A binder for this site on a bacterial RidA family protein has to cover a nonpolar patch between helices while accommodating the charges around it, an arginine on one side and a cluster of aspartates on the other. Burying such a surface displaces water, and any polar group caught underneath needs a new partner.

The target sequence: MGKRQTIHIPGVEHNAPIPYGARVGNIIYSSAIQGINADTGELSDDVYEQARQCFRNMLTFLQYAGATSDDIVRLTCFLSDLKDRPALNEPWLSLFPDPDDRPARHTSKYDPPPGGMKVQIEVIAVVDN

The starting design, a 63-residue minibinder: QEFKSMDDAFFELQAELRREGKRDRRARRAGLSAFFQASQRAKTVEERERLFEETIEMVEAAQ

Computed backbone of the complex, before any changes:
Amino acid sequence: MGKRQTIHIPGVEHNAPIPYGARVGNIIYSSAIQGINADTGELSDDVYEQARQCFRNMLTFLQYAGATSDDIVRLTCFLSDLKDRPALNEPWLSLFPDPDDRPARHTSKYDPPPGGMKVQIEVIAVVDN
Amino acid sequence: QEFKSMDDAFFELQAELRREGKRDRRARRAGLSAFFQASQRAKTVEERERLFEETIEMVEAAQ
């Protein structure tokens, strides 16, 4: 198993002393991925846009980690209100339209920090070169 | 619009490559990496759209 690589996204800062994710060998874990727009620093009031942005940020992270959506094993999703689950389904079905070719997925309720966050996700990927 | 930013275009590219039955994972990975690198320098919607279409053609040709 290789040395741990700390993964940062250029120009993106975390509010805590944690990286965007890490890779050891072919195994990739993200930290919490939030729906903050990297270009503007803004968080949408719309939970559907927050979910879309979470997925966009995830794909950017995976690219910096040397992976793609093809390498995702599990997506863990967190919602402040579980009635918002359809907001996750929209980008999910876009990326994984084939029911026989989808990652594992789990959704839990959480208490987000102040500031309007309604969605966050975490991703585990395994690269098969 | 899906080409207004790099991350919108990148998401749509990954979604499109799955919808068109692109099954060669190596070709998809290479195309996505090339798109990601080239799109860092794209400044307009038109440039991103051209790169998007070129990437789909490249992945198709590699299969």
């Amino acid at each position: 198993m290789g040395k741990r690589q700390t993964i940062h996204i250029p120009g993106v800062e975390h509010n805590a002393p944690i990286p965007y994710g890490a890779r050891v060998g072919n195994i990739i874990y993200s930290s919490a991925i939030q729906g903050i727009n990297a270009d503007t620093g803004e968080l949408s009031d719309d939970v559907y846009e927050q979910a879309r942005q979470c997925f966009r940020n995830m794909l950017t992270f995976l690219q910096y980690a040397g992976a793609t959506s093809d390498d995702i094993v599990r997506l863990t999703c967190f919602l402040s209100d579980l009635k918002d689950r359809p907001a996750l389904n929209e980008p999910w079905l876009s990326l994984f339209p084939d029911p026989d070719d989808r990652p594992a997925r789990h959704t839990s309720k959480y208490d987000p920090p102040p500031g309007g966050m309604k969605v966050q996700i975490e991703v585990i990927a395994v690269v098969d070169n | 619009q899906e080409f207004k930013s790099m991350d919108d275009a990148f998401f749509e590219l990954q979604a499109e490559l799955r919808r068109e039955g692109k099954r060669d994972r190596r070709a998809r990975r290479a195309g996505l990496s090339a798109f990601f690198q080239a799109s860092q320098r794209a400044k307009t919607v038109e440039e991103r759209e051209r790169l998007f279409e070129e990437t789909i053609e490249m992945v198709e040709a590699a299969q």

All structures and binding effects described here are model predictions, not experimental findings.

In the starting model, the binder's first helix set F11 against target F55, R56, L59, P91, S94 and L95. Binder D7 and D8 paired with target R56, Q14 hydrogen-bonded to target S69, and R18 reached target D70 and D101. The second helix offered R25, R28 and R29 to the target's D70 and D71, and laid L32 and F36 along the neighboring surface.

Trial 1 combined F11M, R18F, S33V and Q40N, which were predicted to impair binding severely. The binder shifted to a different pose, with M11 making no lasting contact and F18 lying against target P97 and D98, without the arginine's salt bridges. Losing a nonpolar anchor and a charged one together may explain the shift. The starting design remained the baseline.

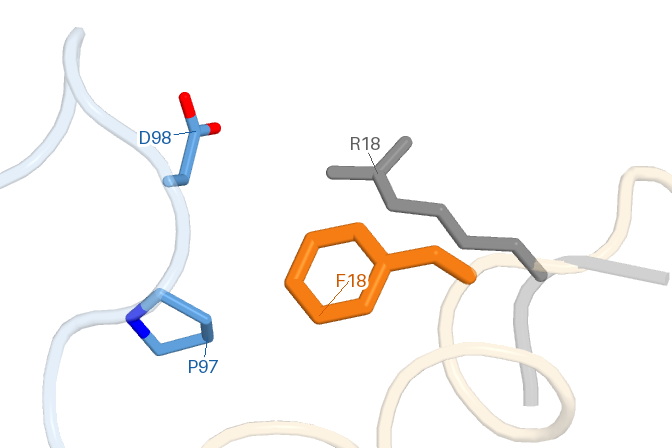
R18F near target P97 and D98, with the old binder laid onto the new pose, the old side chain gray, the new one orange and target residues blue. Only one of the repeated predictions is pictured each time, with dashes for its possible hydrogen bonds; some don't hold up in repeat predictions, and the text doesn't count them.

Trial 2, with R19H, R25Y, R29E and L32N, was predicted to be strongly unfavorable for binding. No reliable bound arrangement emerged. Binder R25 and R29 had both paired with target D71, so removing their charges and adding a carboxylate presumably suited that acidic region poorly.

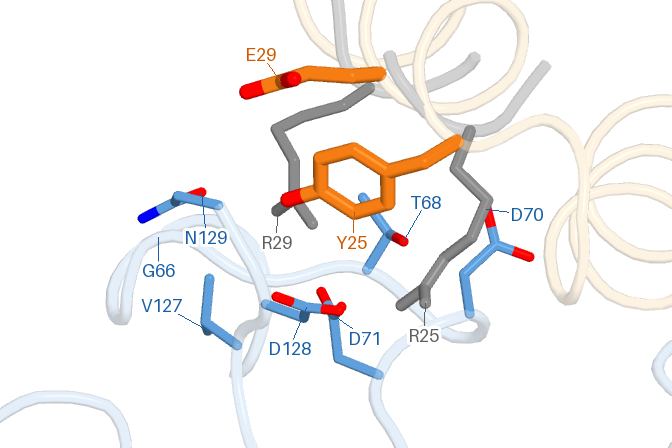
R29E and R25Y near target D70 and D71, with the variant laid onto the earlier pose.

For D7Q, D8K and S33R in trial 3, the computed consequence was much worse binding. The model could not settle on a placement. Both aspartates that had paired with target R56 were gone, a possible cause, though none of the mutations was tested alone.

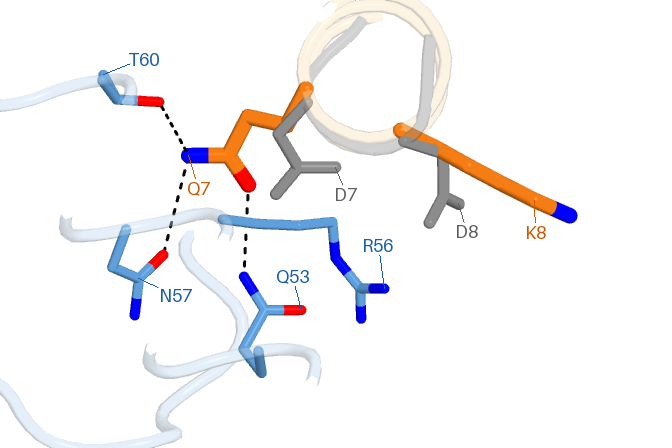
D7Q and D8K beside target Q53, R56, N57 and T60.

After F11Y, R25A and R29L in trial 4, the modelled interface was far less stable. Again there was no dependable complex to inspect. The variant lacked the arginines that had engaged target D71 and added a hydroxyl to a ring in largely nonpolar surroundings, and either could have contributed.

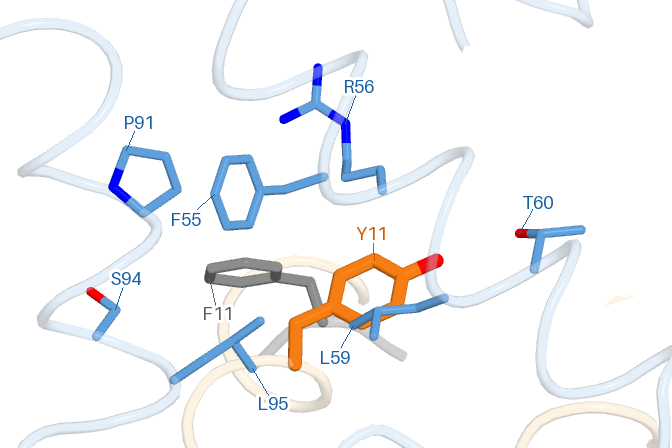
F11Y among target F55, L59, P91 and L95, with the variant laid onto the earlier pose.

With F11Y, R25K, R26Y and Q40V in trial 5, the predicted grip on the target loosened. Binder Y11 kept most of the phenylalanine's packing and hydrogen-bonded to the backbone of target P91, while K25 formed its salt bridge with target D128 in place of D71. The new hydrogen bond may not have repaid the cost of burying a hydroxyl, but the accompanying mutations cloud that reading.

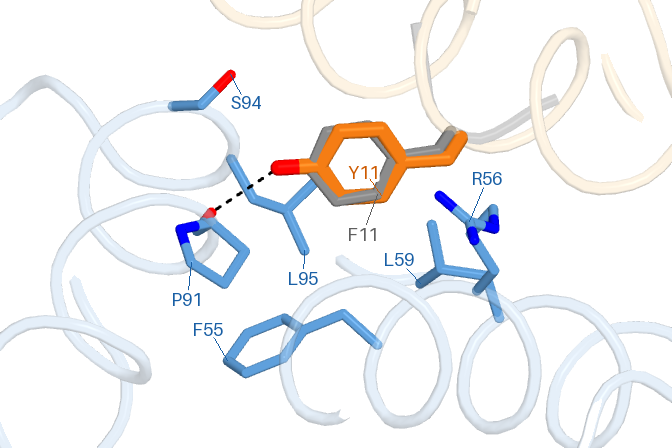
F11Y with target F55, R56, L59, P91, S94 and L95.

In trial 6, D7Q, Q14E and R41K left the design a stronger predicted binder. Binder Q7 gave up the salt bridge to target R56 but hydrogen-bonded to target Q53, N57, T60 and the R56 backbone. An amide both donates and accepts hydrogen bonds, which may suit this polar edge. Binder E14 kept the glutamine's contacts with target L59 and S69, and K41 stayed off the interface. All three mutations entered the baseline.

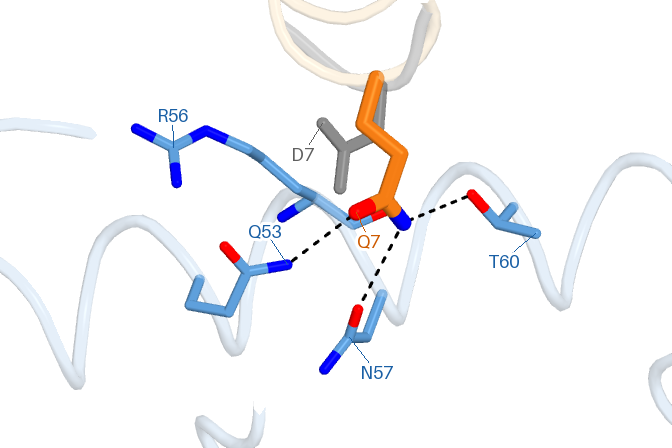
D7Q beside target Q53, R56, N57 and T60.

Trial 7 introduced F10L, E12Y, R18K and S33R, which were predicted to improve binding. Binder R33 gained a hydrogen bond to the backbone of target Q63, which serine had only grazed, and Q40 gained one to target Y64. Binder K18 still engaged target S69, D70 and L95 but lost D101 and F96. Binder L10 retained target L59, and Y12 had no persistent partner. The new bonds from the second helix may have outweighed the losses, and this variant became the baseline. It carried both D7Q and S33R, so neither was intolerable in itself despite trial 3.

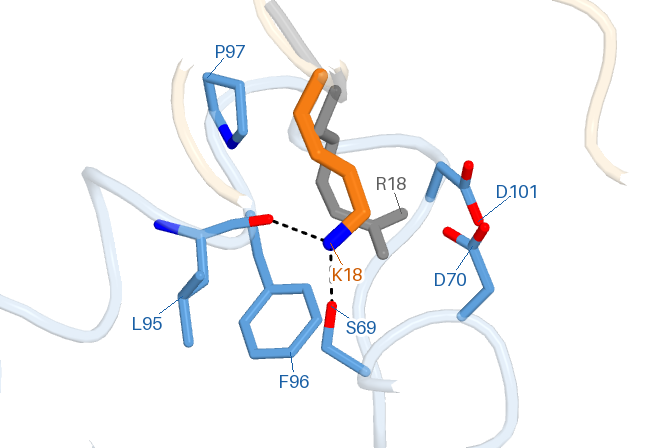
R18K with target S69, D70, L95, F96, P97 and D101.

Trial 8, comprising D8K, A34Y and Q37V, was computed to be about neutral for binding. Binder K8 rested against target R56 without the former salt bridge, and positions 34 and 37 remained out of contact. That salt bridge seemed dispensable in this background, and the baseline stood.

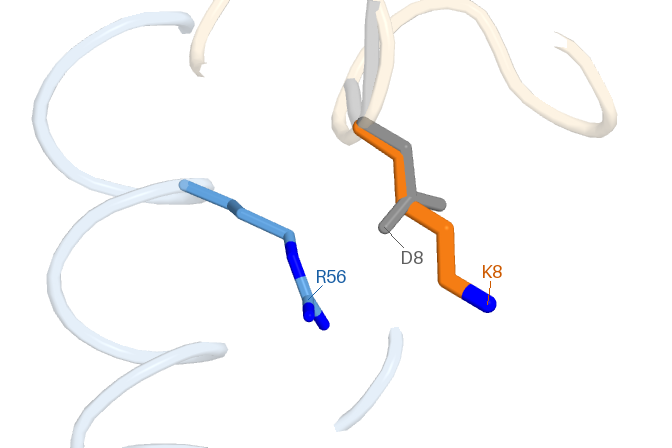
D8K next to target R56.

For Q1S, D8K and L32I in trial 9, the prediction was that binding held. Binder K8 again lay against target R56, I32 covered target T68 as leucine had, and S1 stayed clear of the target. One aliphatic side chain apparently served as well as the other, but nothing was carried forward.

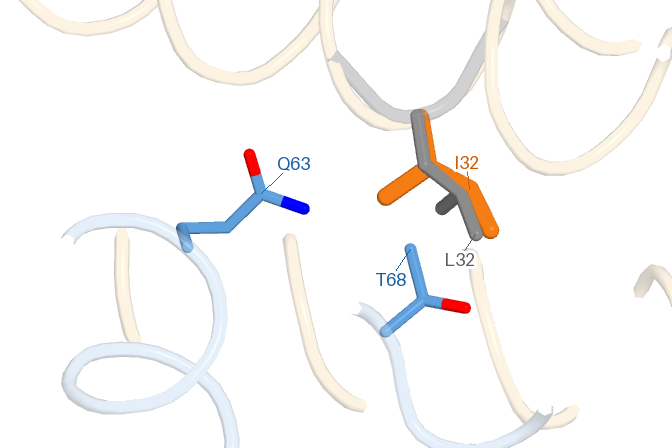
L32I near target Q63 and T68.

Following F11P, A15S and F36K in trial 10, the interface was expected to be much less stable. Binder P11 reached only target R56 and L59, abandoning most of the ring's footprint, and proline also tends to disrupt a helix. Binder K36 lost the packing against target Y64. New hydrogen bonds from S15 and K36 to the target backbone evidently did not compensate.

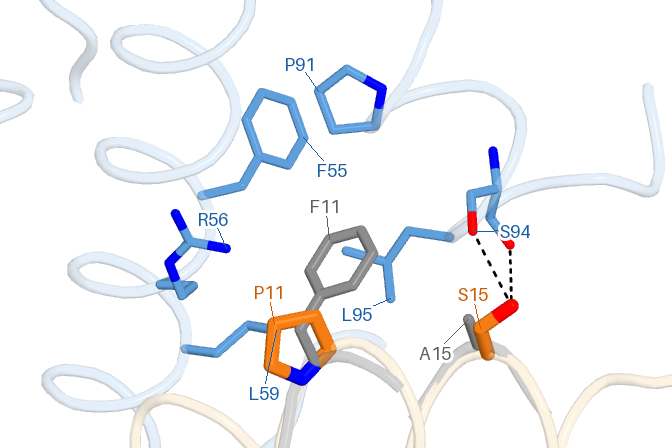
F11P and A15S with target R56, L59, P91, S94 and L95.

The modelled grip of the Q7E, L32Y and Q40K variant in trial 11 slackened. Binder E7 lost the hydrogen bond to target Q53 and brought a negative charge near target D39, suggesting repulsion. Binder K40 no longer hydrogen-bonded to target Y64, while Y32 still covered target T68.

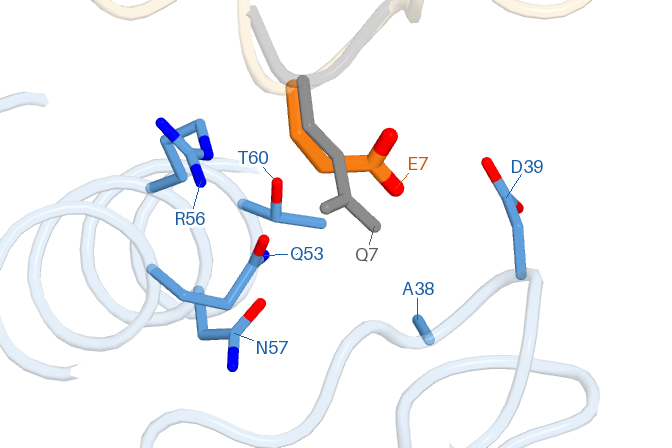
Q7E near target D39, Q53 and R56.

In trial 12, L10N, R29Q, F36W and Q40N left a weaker predicted binder. Binder N10 scarcely reached target L59, and neither W36 nor N40 held target Y64. Binder Q29 traded its salt bridge for hydrogen bonds to target T68 and D71. Although R25 picked up target D71, K18 lost its pairing with target D70, so the cost may have been spread over several sites.

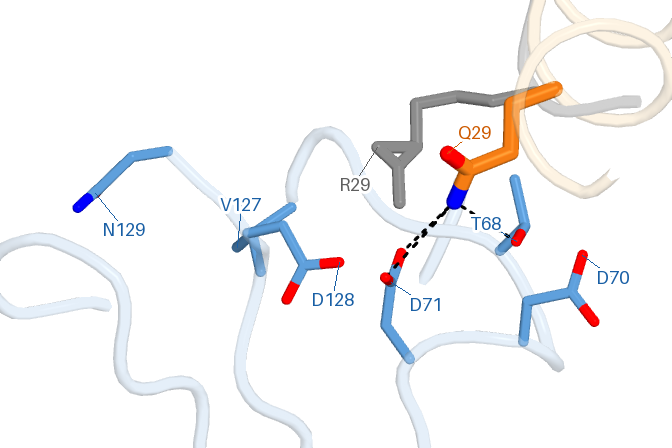
R29Q beside target T68, D70 and D71.

Trial 13 introduced E14R, A15V and R29I, which were expected to weaken binding greatly. No convincing complex was obtained. Binder E14 had hydrogen-bonded to the side chain and backbone of target S69, and a bulky arginine cannot replace a carboxylate as an acceptor. Removing R29, the partner of target D71, may have added to the damage.

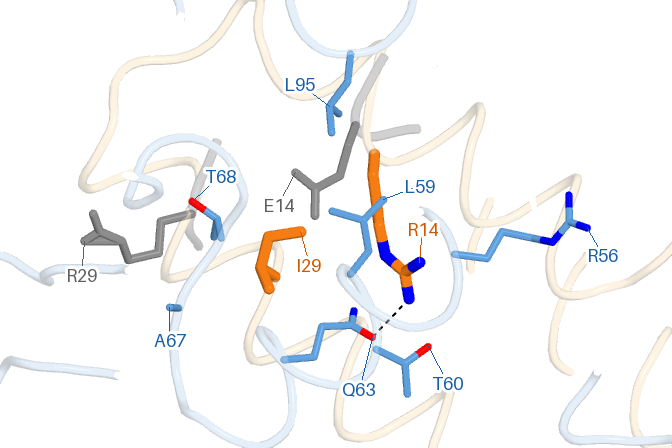
E14R and R29I with target L59, Q63, T68 and L95.

Trial 14, with A15L, K18R and R25D, was predicted to be highly unfavorable for binding. Binder L15 spread over target S94 and L95 while F11 lost both, along with target P91, as though the leucine had crowded out the ring. Binder D25 forfeited the salt bridge to target D101. Binder R18 recovered contacts seen in earlier baselines, making it a less likely cause.

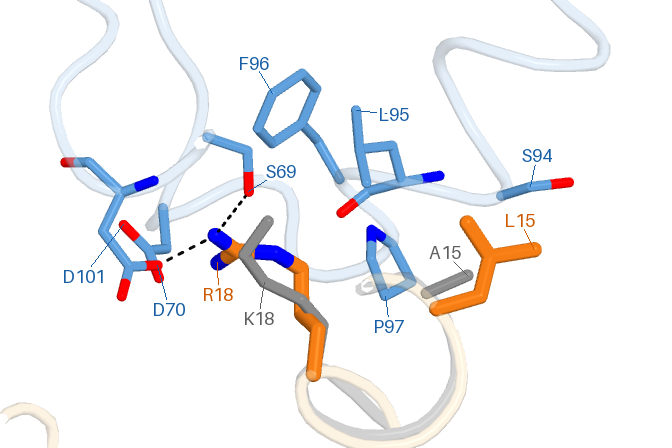
K18R and A15L with target D70, S94, L95 and D101.

When trial 15 brought in F11H, E14M, L32V and Q40V, computed binding worsened sharply. Binder H11 hydrogen-bonded to target S94 but no longer reached target F55. Binder M14 lay against target T68, and both it and binder K18 lacked the earlier hydrogen bonds to target S69. Binder V32 kept target T68, whereas V40 lost target Y64. A more polar ring and a broken hydrogen-bond network were plausible contributors.

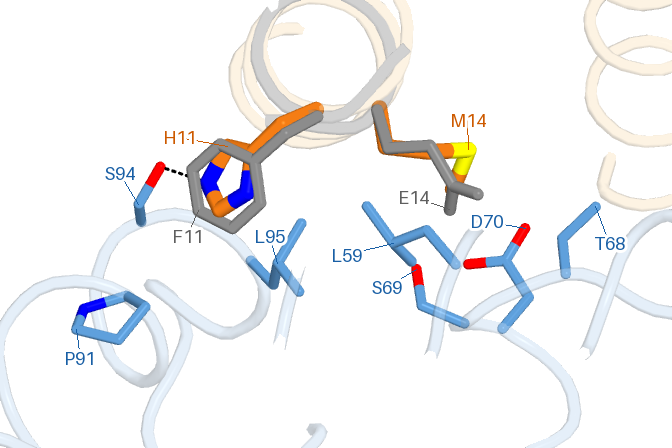
F11H and E14M with target L59, T68, S69, P91 and S94.

After D8V, L10F, E14R and F36D in trial 16, the predicted interface was far less stable. As in the other E14R trial, the binder could not be placed reliably. Losing the acceptor for target S69 may again have mattered, as may putting a carboxylate where F36 had covered target Q63 and Y64.

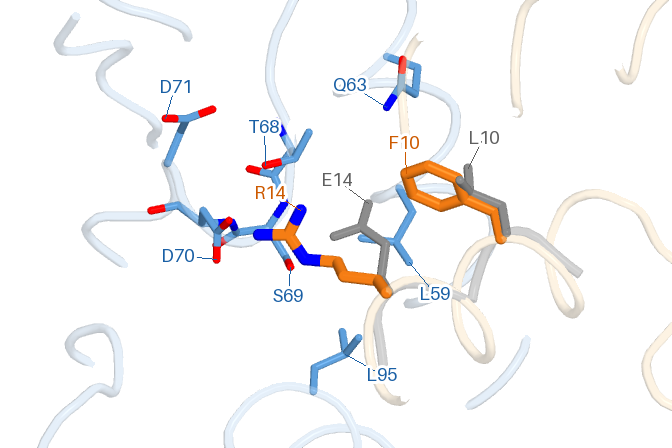
E14R and L10F near target L59, Q63 and S69, with the variant laid onto the earlier pose.

The best design was the baseline from trial 7, carrying D7Q, F10L, E12Y, Q14E, R18K, S33R and R41K, and it was predicted to bind far better than the start.

Its sequence: QEFKSMQDALFYLEAELKREGKRDRRARRAGLRAFFQASQKAKTVEERERLFEETIEMVEAAQ

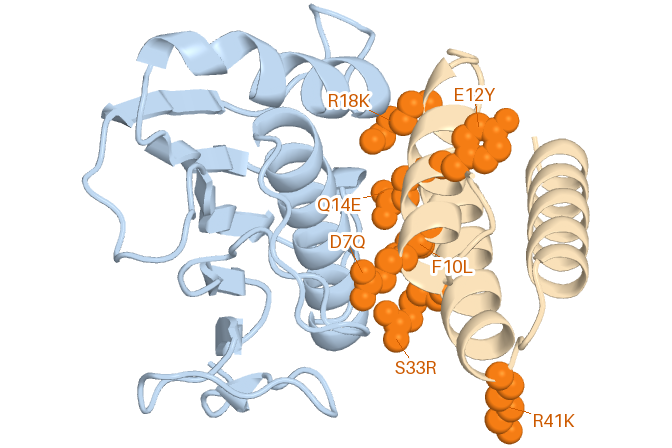
The final complex, with the target pale blue, the binder pale orange and side chains that differ from the start as orange spheres.

Because mutations always came in groups, preferences at single positions remain inferences. On the binder's first helix, the predictions favored phenylalanine at 11 against target F55, L59, P91 and L95, with a nonpolar neighbor at 10 and a small one at 15. Around that core they favored a neutral amide at 7 for target Q53, a glutamate or glutamine at 14 for target S69, and lysine or arginine at 18 for target D70. Position 8 was more permissive in the final background.

On the second helix, they favored arginines at 25, 28 and 29 facing the target's aspartates, an aliphatic residue at 32 over target T68, and R33, F36 and Q40 along target Q63 and Y64. They argued against replacing the ring at 11 or crowding it from 15, putting arginine or methionine at 14, placing a charge at 36, and removing or reversing the positive charges opposite the target's acidic cluster.